# Nanobody substitutions against a Bacillales HTH tetR-type domain-containing protein

The target is an HTH tetR-type domain-containing protein from Bacillales.

Target sequence: MCPRTKEQNELIRIQRREQILDAAAHAYFRTGGSFDIRDIAREAKLGYGTVYHYYPNRHLLIEDVLDSGFERCEQALAEWAHANGGRSDDKQLLTYCKALLRLWQSDARAYLVYKMAAEHYAGLPEKDRHLAKRRFMERLYVPLQSIARRKDDSVEYMLVVLVGCSGLRYYTGASGLDVDRIAQLAMQAITKES

Starting nanobody, numbered sequentially rather than by an antibody scheme: QVQLAESGGGLVQPGGSLRLSCSASGGTSPIAFVGWYRQAPGKQRELVASILLTERNPTNYADSVKGRFTISRDNVEKRVYLEMNNLKPEDTAVYYCNAINPDGSYWGQGTQVTVSS

Predicted complex (target, then binder):
């Protein structure tokens, strides 16, 4: 019988924070972005007061969901770029589409980053929307577009297809996502430039 | 048109350290990705470290150099560095800087690193 140390209590706090953030992403999908702290508590299977202690309002919660989702997405892009030596041909871009689909199936916060970007962050207050759009453009979209060597909006439409197809799983509970087929469908959005 | 210049190579004894620098000039589009490659005699060129040039600058390394090499960015001087510590004879190679922007993929002329036991 061992009483918990301060280190063990800190680990429990970190684990609860991650549980709340993941629940918030899922609550977004269930409510269409119209959720409150009670929805998060229900999704996380935690008491209302516990969730409120970590996140007293929806704004702080969404900010941390997006921050952690961005970190996951940014690392995935960097890993893909490293694995392919920064190559930009369509075969390598197809591998990125597959990596994104797999990431989004296992990480709801990573999917939410792209889903909210596809909605132009309309779920955020207007004053916060420009910062969120800039963050997405500078940390994810422009680097991807640069590595893919596409100067038009074809990468945007590729991402929209991926987001839309992946949304079916989060809204219907469908299983058996055909990653290969969806990735190939998304690649049809890519315009040949020369 | 981006032009890259590497510097900092040389001869060093095992266990020693070197810092390579990659600087860019020209071009109108921002660089998005920088990789340090190396090619030893009789071997294929390999990517040993990379950095994605965003606000967070995420980095990646080949297993053979993890813990010994560090890639970093100096935003003020617009340079990318490769800090190489605890150098081993098998690190002997010509080291190349590669940069990618929307307009293309660019390479430096290479800098020789020799680790002599």
């Amino acid at each position: 019988m061992c009483p918990r140390t301060k280190e063990q209590n800190e680990l429990i706090r970190i684990q609860r924070r991650e549980q709340i953030l993941d629940a918030a992403a899922h609550a977004y999908f269930r409510t269409g972005g119209s959720f409150d702290i009670r929805d998060i508590a229900r999704e996380a299977k935690l008491g209302y007061g516990t969730v409120y202690h970590y996140y007293p309002n929806r704004h702080l919660l969404i900010e941390d969901v997006l921050d952690s989702g961005f970190e996951r997405c940014e690392q995935a892009l960097a890993e893909w770029a490293h694995a392919n030596g920064g190559r930009s041909d369509d075969k390598q871009l197809l591998t990125y589409c597959k990596a994104l689909l797999r990431l989004w199936q296992s990480d709801a916060r990573a999917y939410l980053v792209y889903k909210m970007a596809a909605e132009h962050y309309a779920g955020l207050p207007e004053k916060d929307r420009h910062l969120a759009k800039r963050r997405f453009m500078e940390r994810l979209y422009v680097p991807l577009q640069s590595i893919a060597r596409r100067k038009d909006d074809s990468v945007e439409y590729m991402l929209v297809v991926l987001v839309g197809c992946s949304g079916l799983r989060y809204y219907t509970g469908a299983s058996g996502l055909d990653v290969d087929r969806i990735a190939q469908l998304a690649m049809q959005a890519i315009t040949k430039e020369s | 048109q981006v032009q890259l210049a590497e510097s900092g190579g040389g001869l060093v004894q095992p266990g020693g350290s070197l810092r390579l620098s990659c600087s860019a000039s020209g071009g109108t589009s921002p660089i998005a990705f920088v990789g340090w490659y190396r090619q030893a005699p009789g071997k294929q060129r390999e990517l040993v470290a990379s950095i994605l040039l965003t606000e967070r600058n995420p980095t990646n390394y080949a297993d053979s150099v993890k813990g010994r090499f560090t890639i970093s960015r100096d935003n003020v001087e617009k340079r990318v560095y490769l800090e190489m510590n605890n150098l081993k004879p098998e690190d002997t190679a010509v080291y190349y800087c590669n940069a990618i922007n929307p307009d293309g993929s660019y390479w430096g002329q290479g800098t020789q690193v020799t680790v002599s036991s």

All structures and binding changes here are computed predictions, not measurements.

## R56S + T59Y

R56S + T59Y is predicted to weaken binding. In the starting CDR2, Arg56 forms a salt bridge with target Glu71 and rests against target Glu74, while Thr59 only grazes target Gln75. Serine gives up that charge and reach, but the mutant has no reliable pose, and either substitution could be responsible. The starting sequence remains the working design.

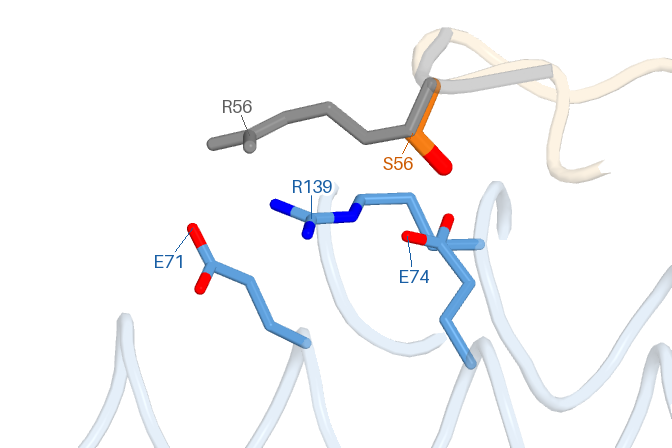
R56S overlaid on the earlier pose near target Glu71, Glu74 and Arg139, with the old side chain gray, the new one orange and target residues blue. Dashes in these pictures mark polar contacts in a single prediction; some don't hold up in repeat predictions, and the text doesn't count them.

## A32G + L52K

A32G + L52K is predicted to destabilize the complex and is dropped. CDR1 Ala32 brushes target Pro143 and Ser146, and CDR2 Leu52 lies against target Leu77 and Ala78. Lysine may bring an unwelcome charge to that nonpolar patch, or glycine may loosen CDR1. The uncertain pose cannot distinguish these.

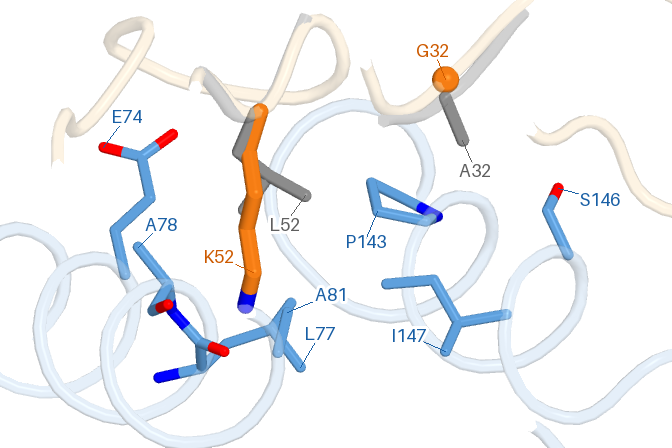
A32G + L52K overlaid on the earlier pose near target Leu77, Ala78, Pro143 and Ser146.

## F33Y + R56Y

F33Y + R56Y is predicted to strengthen binding and becomes the working design. CDR1 Tyr33 keeps the phenylalanine's contacts with target Ala81 and Ile147 and adds a hydrogen bond to the Ala81 backbone.

Tyr56 gives up the salt bridge but lies along target Phe70, Glu71 and Glu74. It hydrogen-bonds to the target's Asp67 backbone, and its own backbone bonds to Glu74. The neutral ring also removes a positive charge from beside target Arg139. This mutant alone cannot apportion the gain.

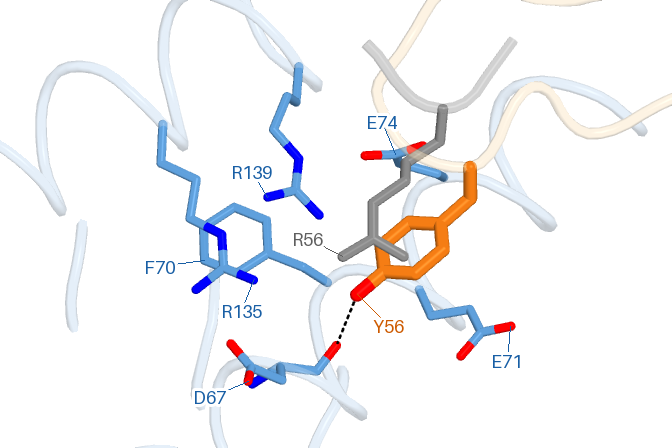
R56Y with target Asp67, Phe70, Glu71, Glu74 and Arg139.

## P102D

P102D is predicted to weaken binding sharply and is discarded. CDR3 Pro102 makes only glancing contact with target Val142, Ser146 and Lys151, which does little to explain the loss. The mutant cannot be placed with confidence. Proline's rigidity may help shape the loop.

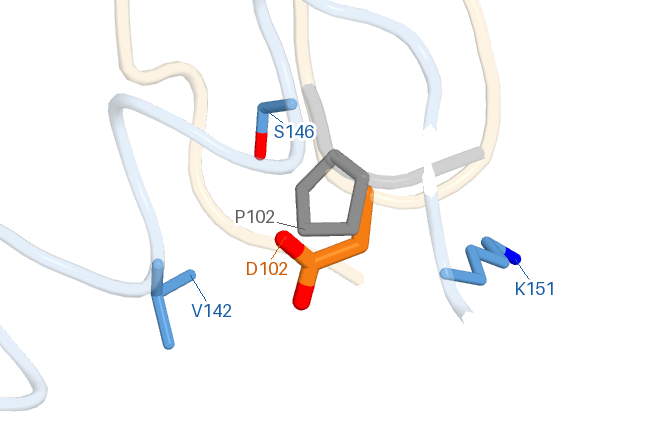
P102D overlaid on the earlier pose near target Val142, Ser146 and Lys151.

## P58I

With P58I, the complex is predicted to be far less stable, so proline stays. CDR2 Pro58 nestles against the target helix at Glu74, Gln75 and Ala78. Isoleucine is also nonpolar, yet yields no dependable pose, suggesting that proline's compact shape or backbone constraint matters.

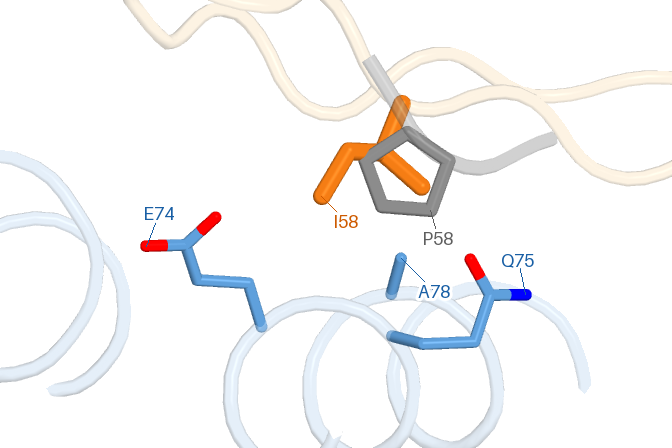
P58I with target Glu74, Gln75 and Ala78.

## I100Y

I100Y is predicted to destabilize the complex severely and is not kept. CDR3 Ile100 touches target Ser146 in the working design. The mutant's placement is unresolved, but a long, rigid ring with a polar tip may not fit this space.

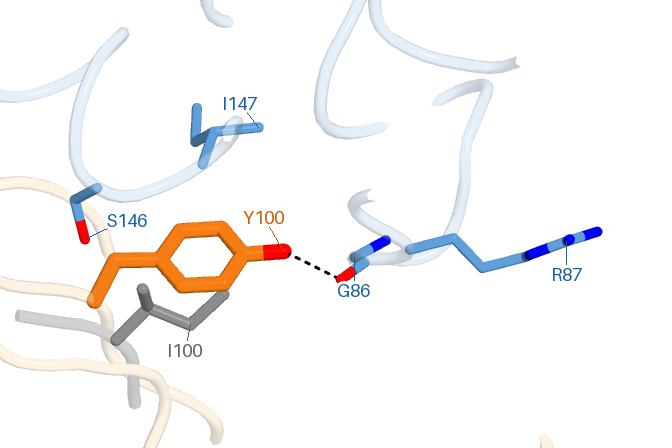
I100Y with target Gly86, Ser146 and Ile147.

## Y33F + I100L

Predicted binding strengthens with Y33F + I100L, and both substitutions carry forward. Phe33 loses the hydrogen bond to the target's Ala81 backbone but still contacts target Ala81 and Ile147, so the hydroxyl appears dispensable here. Leu100 meets target Ile147 where isoleucine met Ser146. That more hydrophobic pairing could help, though neither substitution is tested alone.

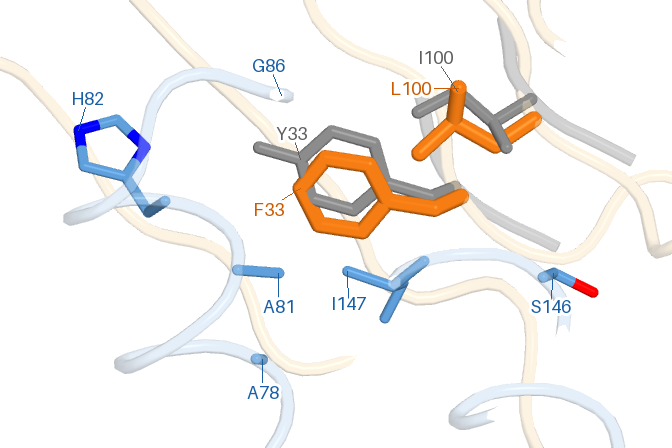
Y33F + I100L with target Ala81, Ser146 and Ile147.

## Y56R

Y56R is predicted to weaken binding greatly, so tyrosine stays. Arg56 forms salt bridges with target Asp67 and Glu71, but loses the contact with target Phe70 and the hydrogen bonds involving backbone atoms. It also presses against the like-charged target Arg139. Elsewhere, binder Phe33 loses target Ile147, and binder Leu52 loses target Glu74.

This single reversion isolates the value of Tyr56. Exposed salt bridges compete with water and apparently cannot make up for the ring's fit.

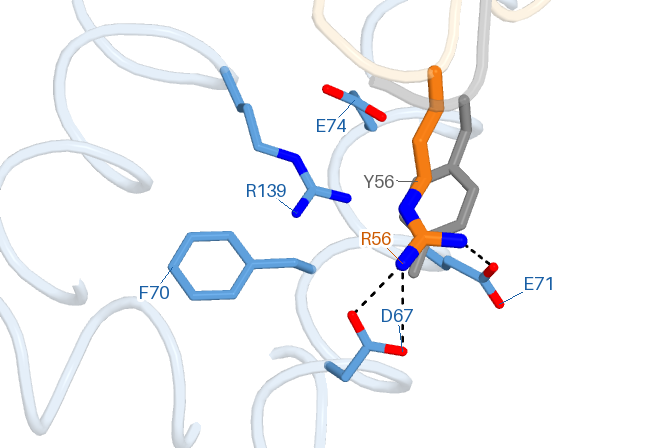
Y56R with target Asp67, Phe70, Glu71 and Arg139.

## S50F + N57Y

The model predicts much weaker binding for S50F + N57Y, which is set aside. In CDR2, Ser50 sits against target His82 and hydrogen-bonds to it, while Asn57 only skims target Glu74. Phenylalanine cannot keep that bond and may crowd the histidine. No trustworthy pose emerges, and Tyr57 may share the blame.

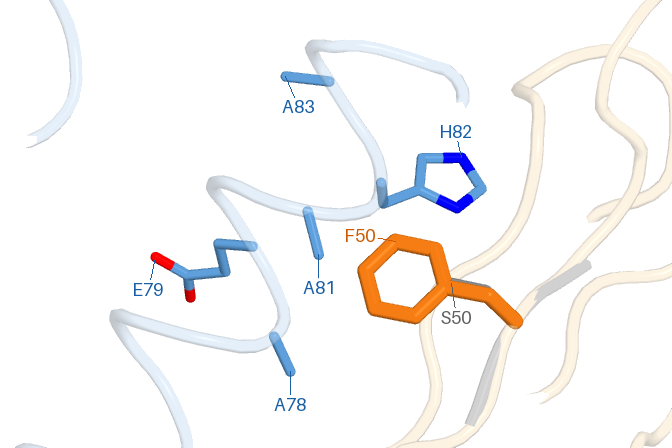
S50F overlaid on the earlier pose near target Ala78, Ala81 and His82.

## D103Y + G104A

D103Y + G104A is predicted to destabilize the complex heavily, and neither substitution is retained. CDR3 Asp103 forms a salt bridge with target Lys151, and Gly104 lightly touches target Arg149. Tyrosine removes the charge, while alanine may restrict a turn that needs glycine. With the pose in doubt, both explanations remain open.

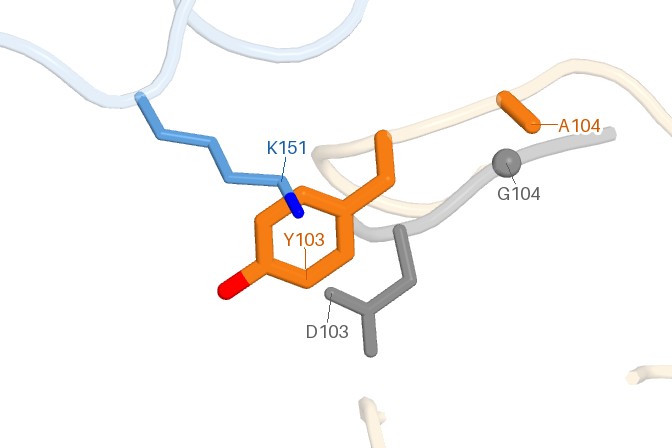
D103Y + G104A with target Lys151.

## E55Y

E55Y is predicted to stabilize the complex and joins the working design. CDR2 Glu55 contacts target Arg139 and forms a salt bridge with it. Tyr55 keeps the contact without the charge pair, and neighboring binder Tyr56 gains a hydrogen bond to target Asp67.

An aromatic face can pair well with arginine. Removing the glutamate may also ease repulsion, since earlier models place it near target Glu138 or Glu74.

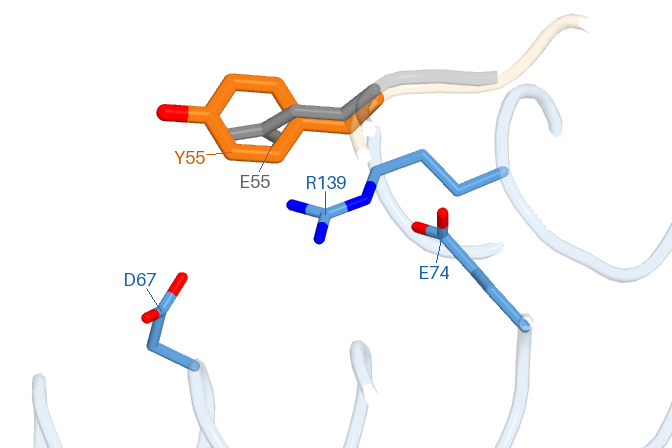
E55Y with target Asp67, Glu74 and Arg139.

## T54R

A large loss of predicted binding follows T54R, so threonine remains. CDR2 Thr54 hydrogen-bonds to target Glu74 and fits among that residue and target Arg139 and Pro143. The mutant does not settle into a credible pose. Arginine could pair with the glutamate in principle, but is probably too large and would bring positive charge near Arg139.

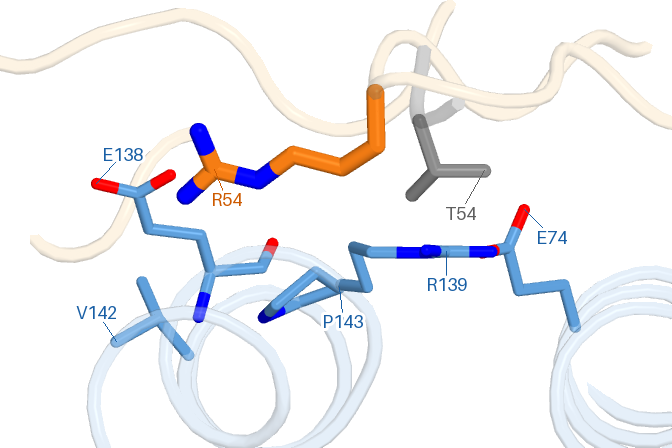
T54R overlaid on the earlier pose near target Glu74, Arg139 and Pro143.

## A32F

A32F is predicted to leave the complex much less stable and is rejected. Binder Ala32 now rests against target Pro143. A phenyl ring may overfill that gap, although the model gives no firm placement to confirm a clash.

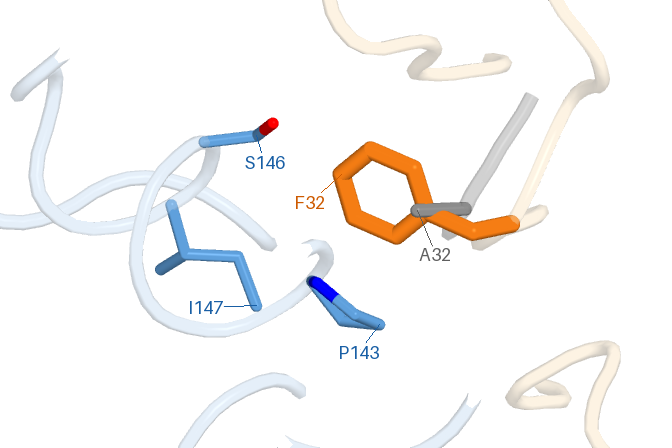
A32F with target Pro143, Ser146 and Ile147.

## A32V + D103E

A32V + D103E is predicted to strengthen binding and becomes the working design. Val32 keeps the contact with target Pro143, perhaps filling the space better than alanine without phenylalanine's bulk. Glu103 loses the salt bridge to target Lys151 and only grazes it.

In the framework, Tyr37 gains a hydrogen bond to the target's Gly86 backbone, and Leu47 reaches target Gly85. Binder Thr54 loses its close packing with target Glu74. These shifts suggest a small reseating, and neither substitution can be credited alone.

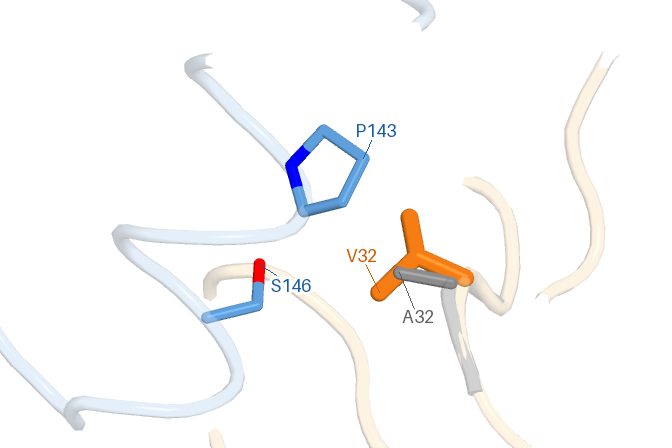
A32V with target Pro143 and Ser146.

## S50Q + S105W

S50Q + S105W is predicted to weaken binding substantially and is dropped. Binder Ser50 hydrogen-bonds to target His82, and CDR3 Ser105 to target Arg149. Both replacements are larger and may disrupt these short-range bonds, but the pose is too uncertain to tell.

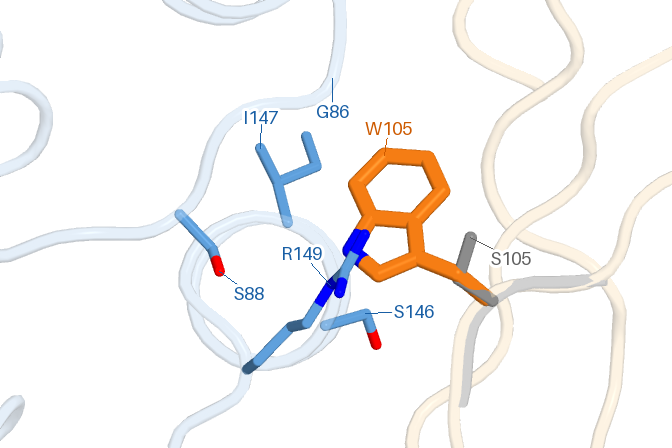
S105W overlaid on the earlier pose near target Ser146, Ile147 and Arg149.

## Y56R in the updated background

Y56R is again predicted to destabilize the complex greatly, and Tyr56 stays. Arginine forms a salt bridge with target Glu71, but loses target Phe70 and the bond to the Asp67 backbone, and sits near the like-charged target Arg139.

Binder Leu100 gains a contact with target Gly86. However, binder Phe33, Tyr37 and Leu52 lose contacts with target Ile147, Gly86 and Glu74, respectively. Tyr56 seems to help seat the wider interface.

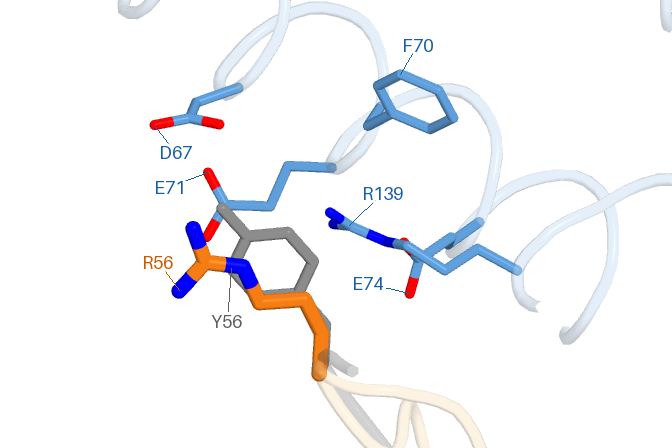
Y56R with target Asp67, Phe70, Glu71, Glu74 and Arg139.

## S50G

Predicted binding is far weaker with S50G, so serine is kept. Glycine removes the side chain that touches and hydrogen-bonds to target His82, and no convincing pose remains. This substitution isolates position 50, and shows that smallness alone is not enough. Together with the phenylalanine and glutamine mutants, it suggests a need for a short polar group.

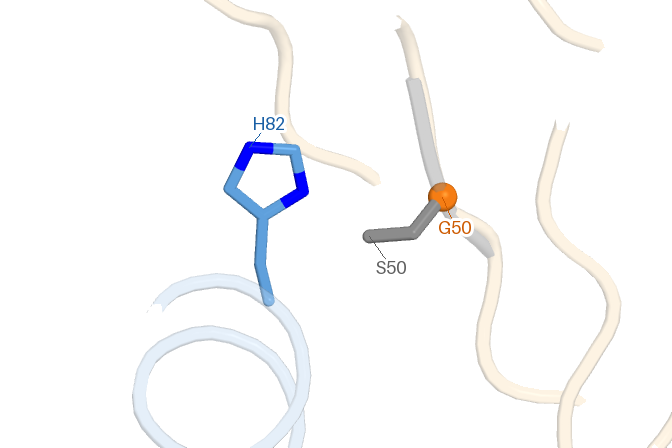
S50G overlaid on the earlier pose near target His82.

## The resulting design

The best design carries A32V + E55Y + R56Y + I100L + D103E. It is predicted to bind far more strongly than the starting nanobody, with a confidently modelled interface.

Final sequence: QVQLAESGGGLVQPGGSLRLSCSASGGTSPIVFVGWYRQAPGKQRELVASILLTYYNPTNYADSVKGRFTISRDNVEKRVYLEMNNLKPEDTAVYYCNALNPEGSYWGQGTQVTVSS

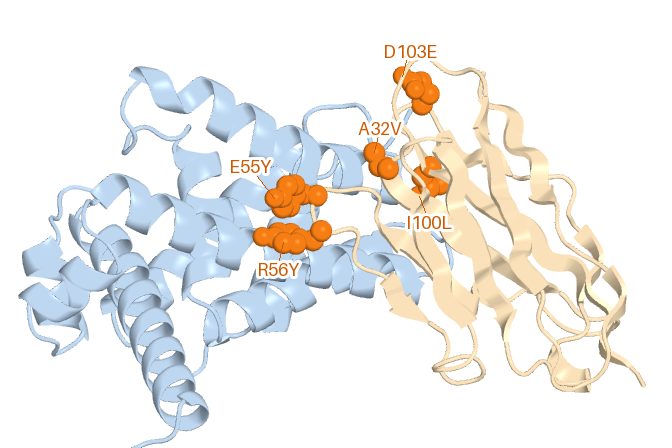
The final complex, with the target pale blue, the binder pale orange and side chains that differ from the start as orange spheres.

## What this target wants from a binder

The predictions favor tyrosines at binder positions 55 and 56, the first against target Arg139 and the second along the target's Asp67 to Glu74 stretch. Both outperform charged residues that form salt bridges.

They also favor fitted nonpolar side chains: binder Val32 on target Pro143, Phe33 and Leu100 on target Ile147, and Leu52 and Pro58 around target Ala78. Short hydroxyl groups suit the polar contacts, with binder Ser50 at target His82, Thr54 at target Glu74 and, less certainly, Ser105 at target Arg149. Framework Tyr37, Leu47 and Asn60 contact the target between Ala78 and Gly86, but are untested.

In the binder, the predictions argue against arginine at 54 or 56, phenylalanine at 32, tyrosine at 100, and replacing Ser50, Pro58 or Pro102.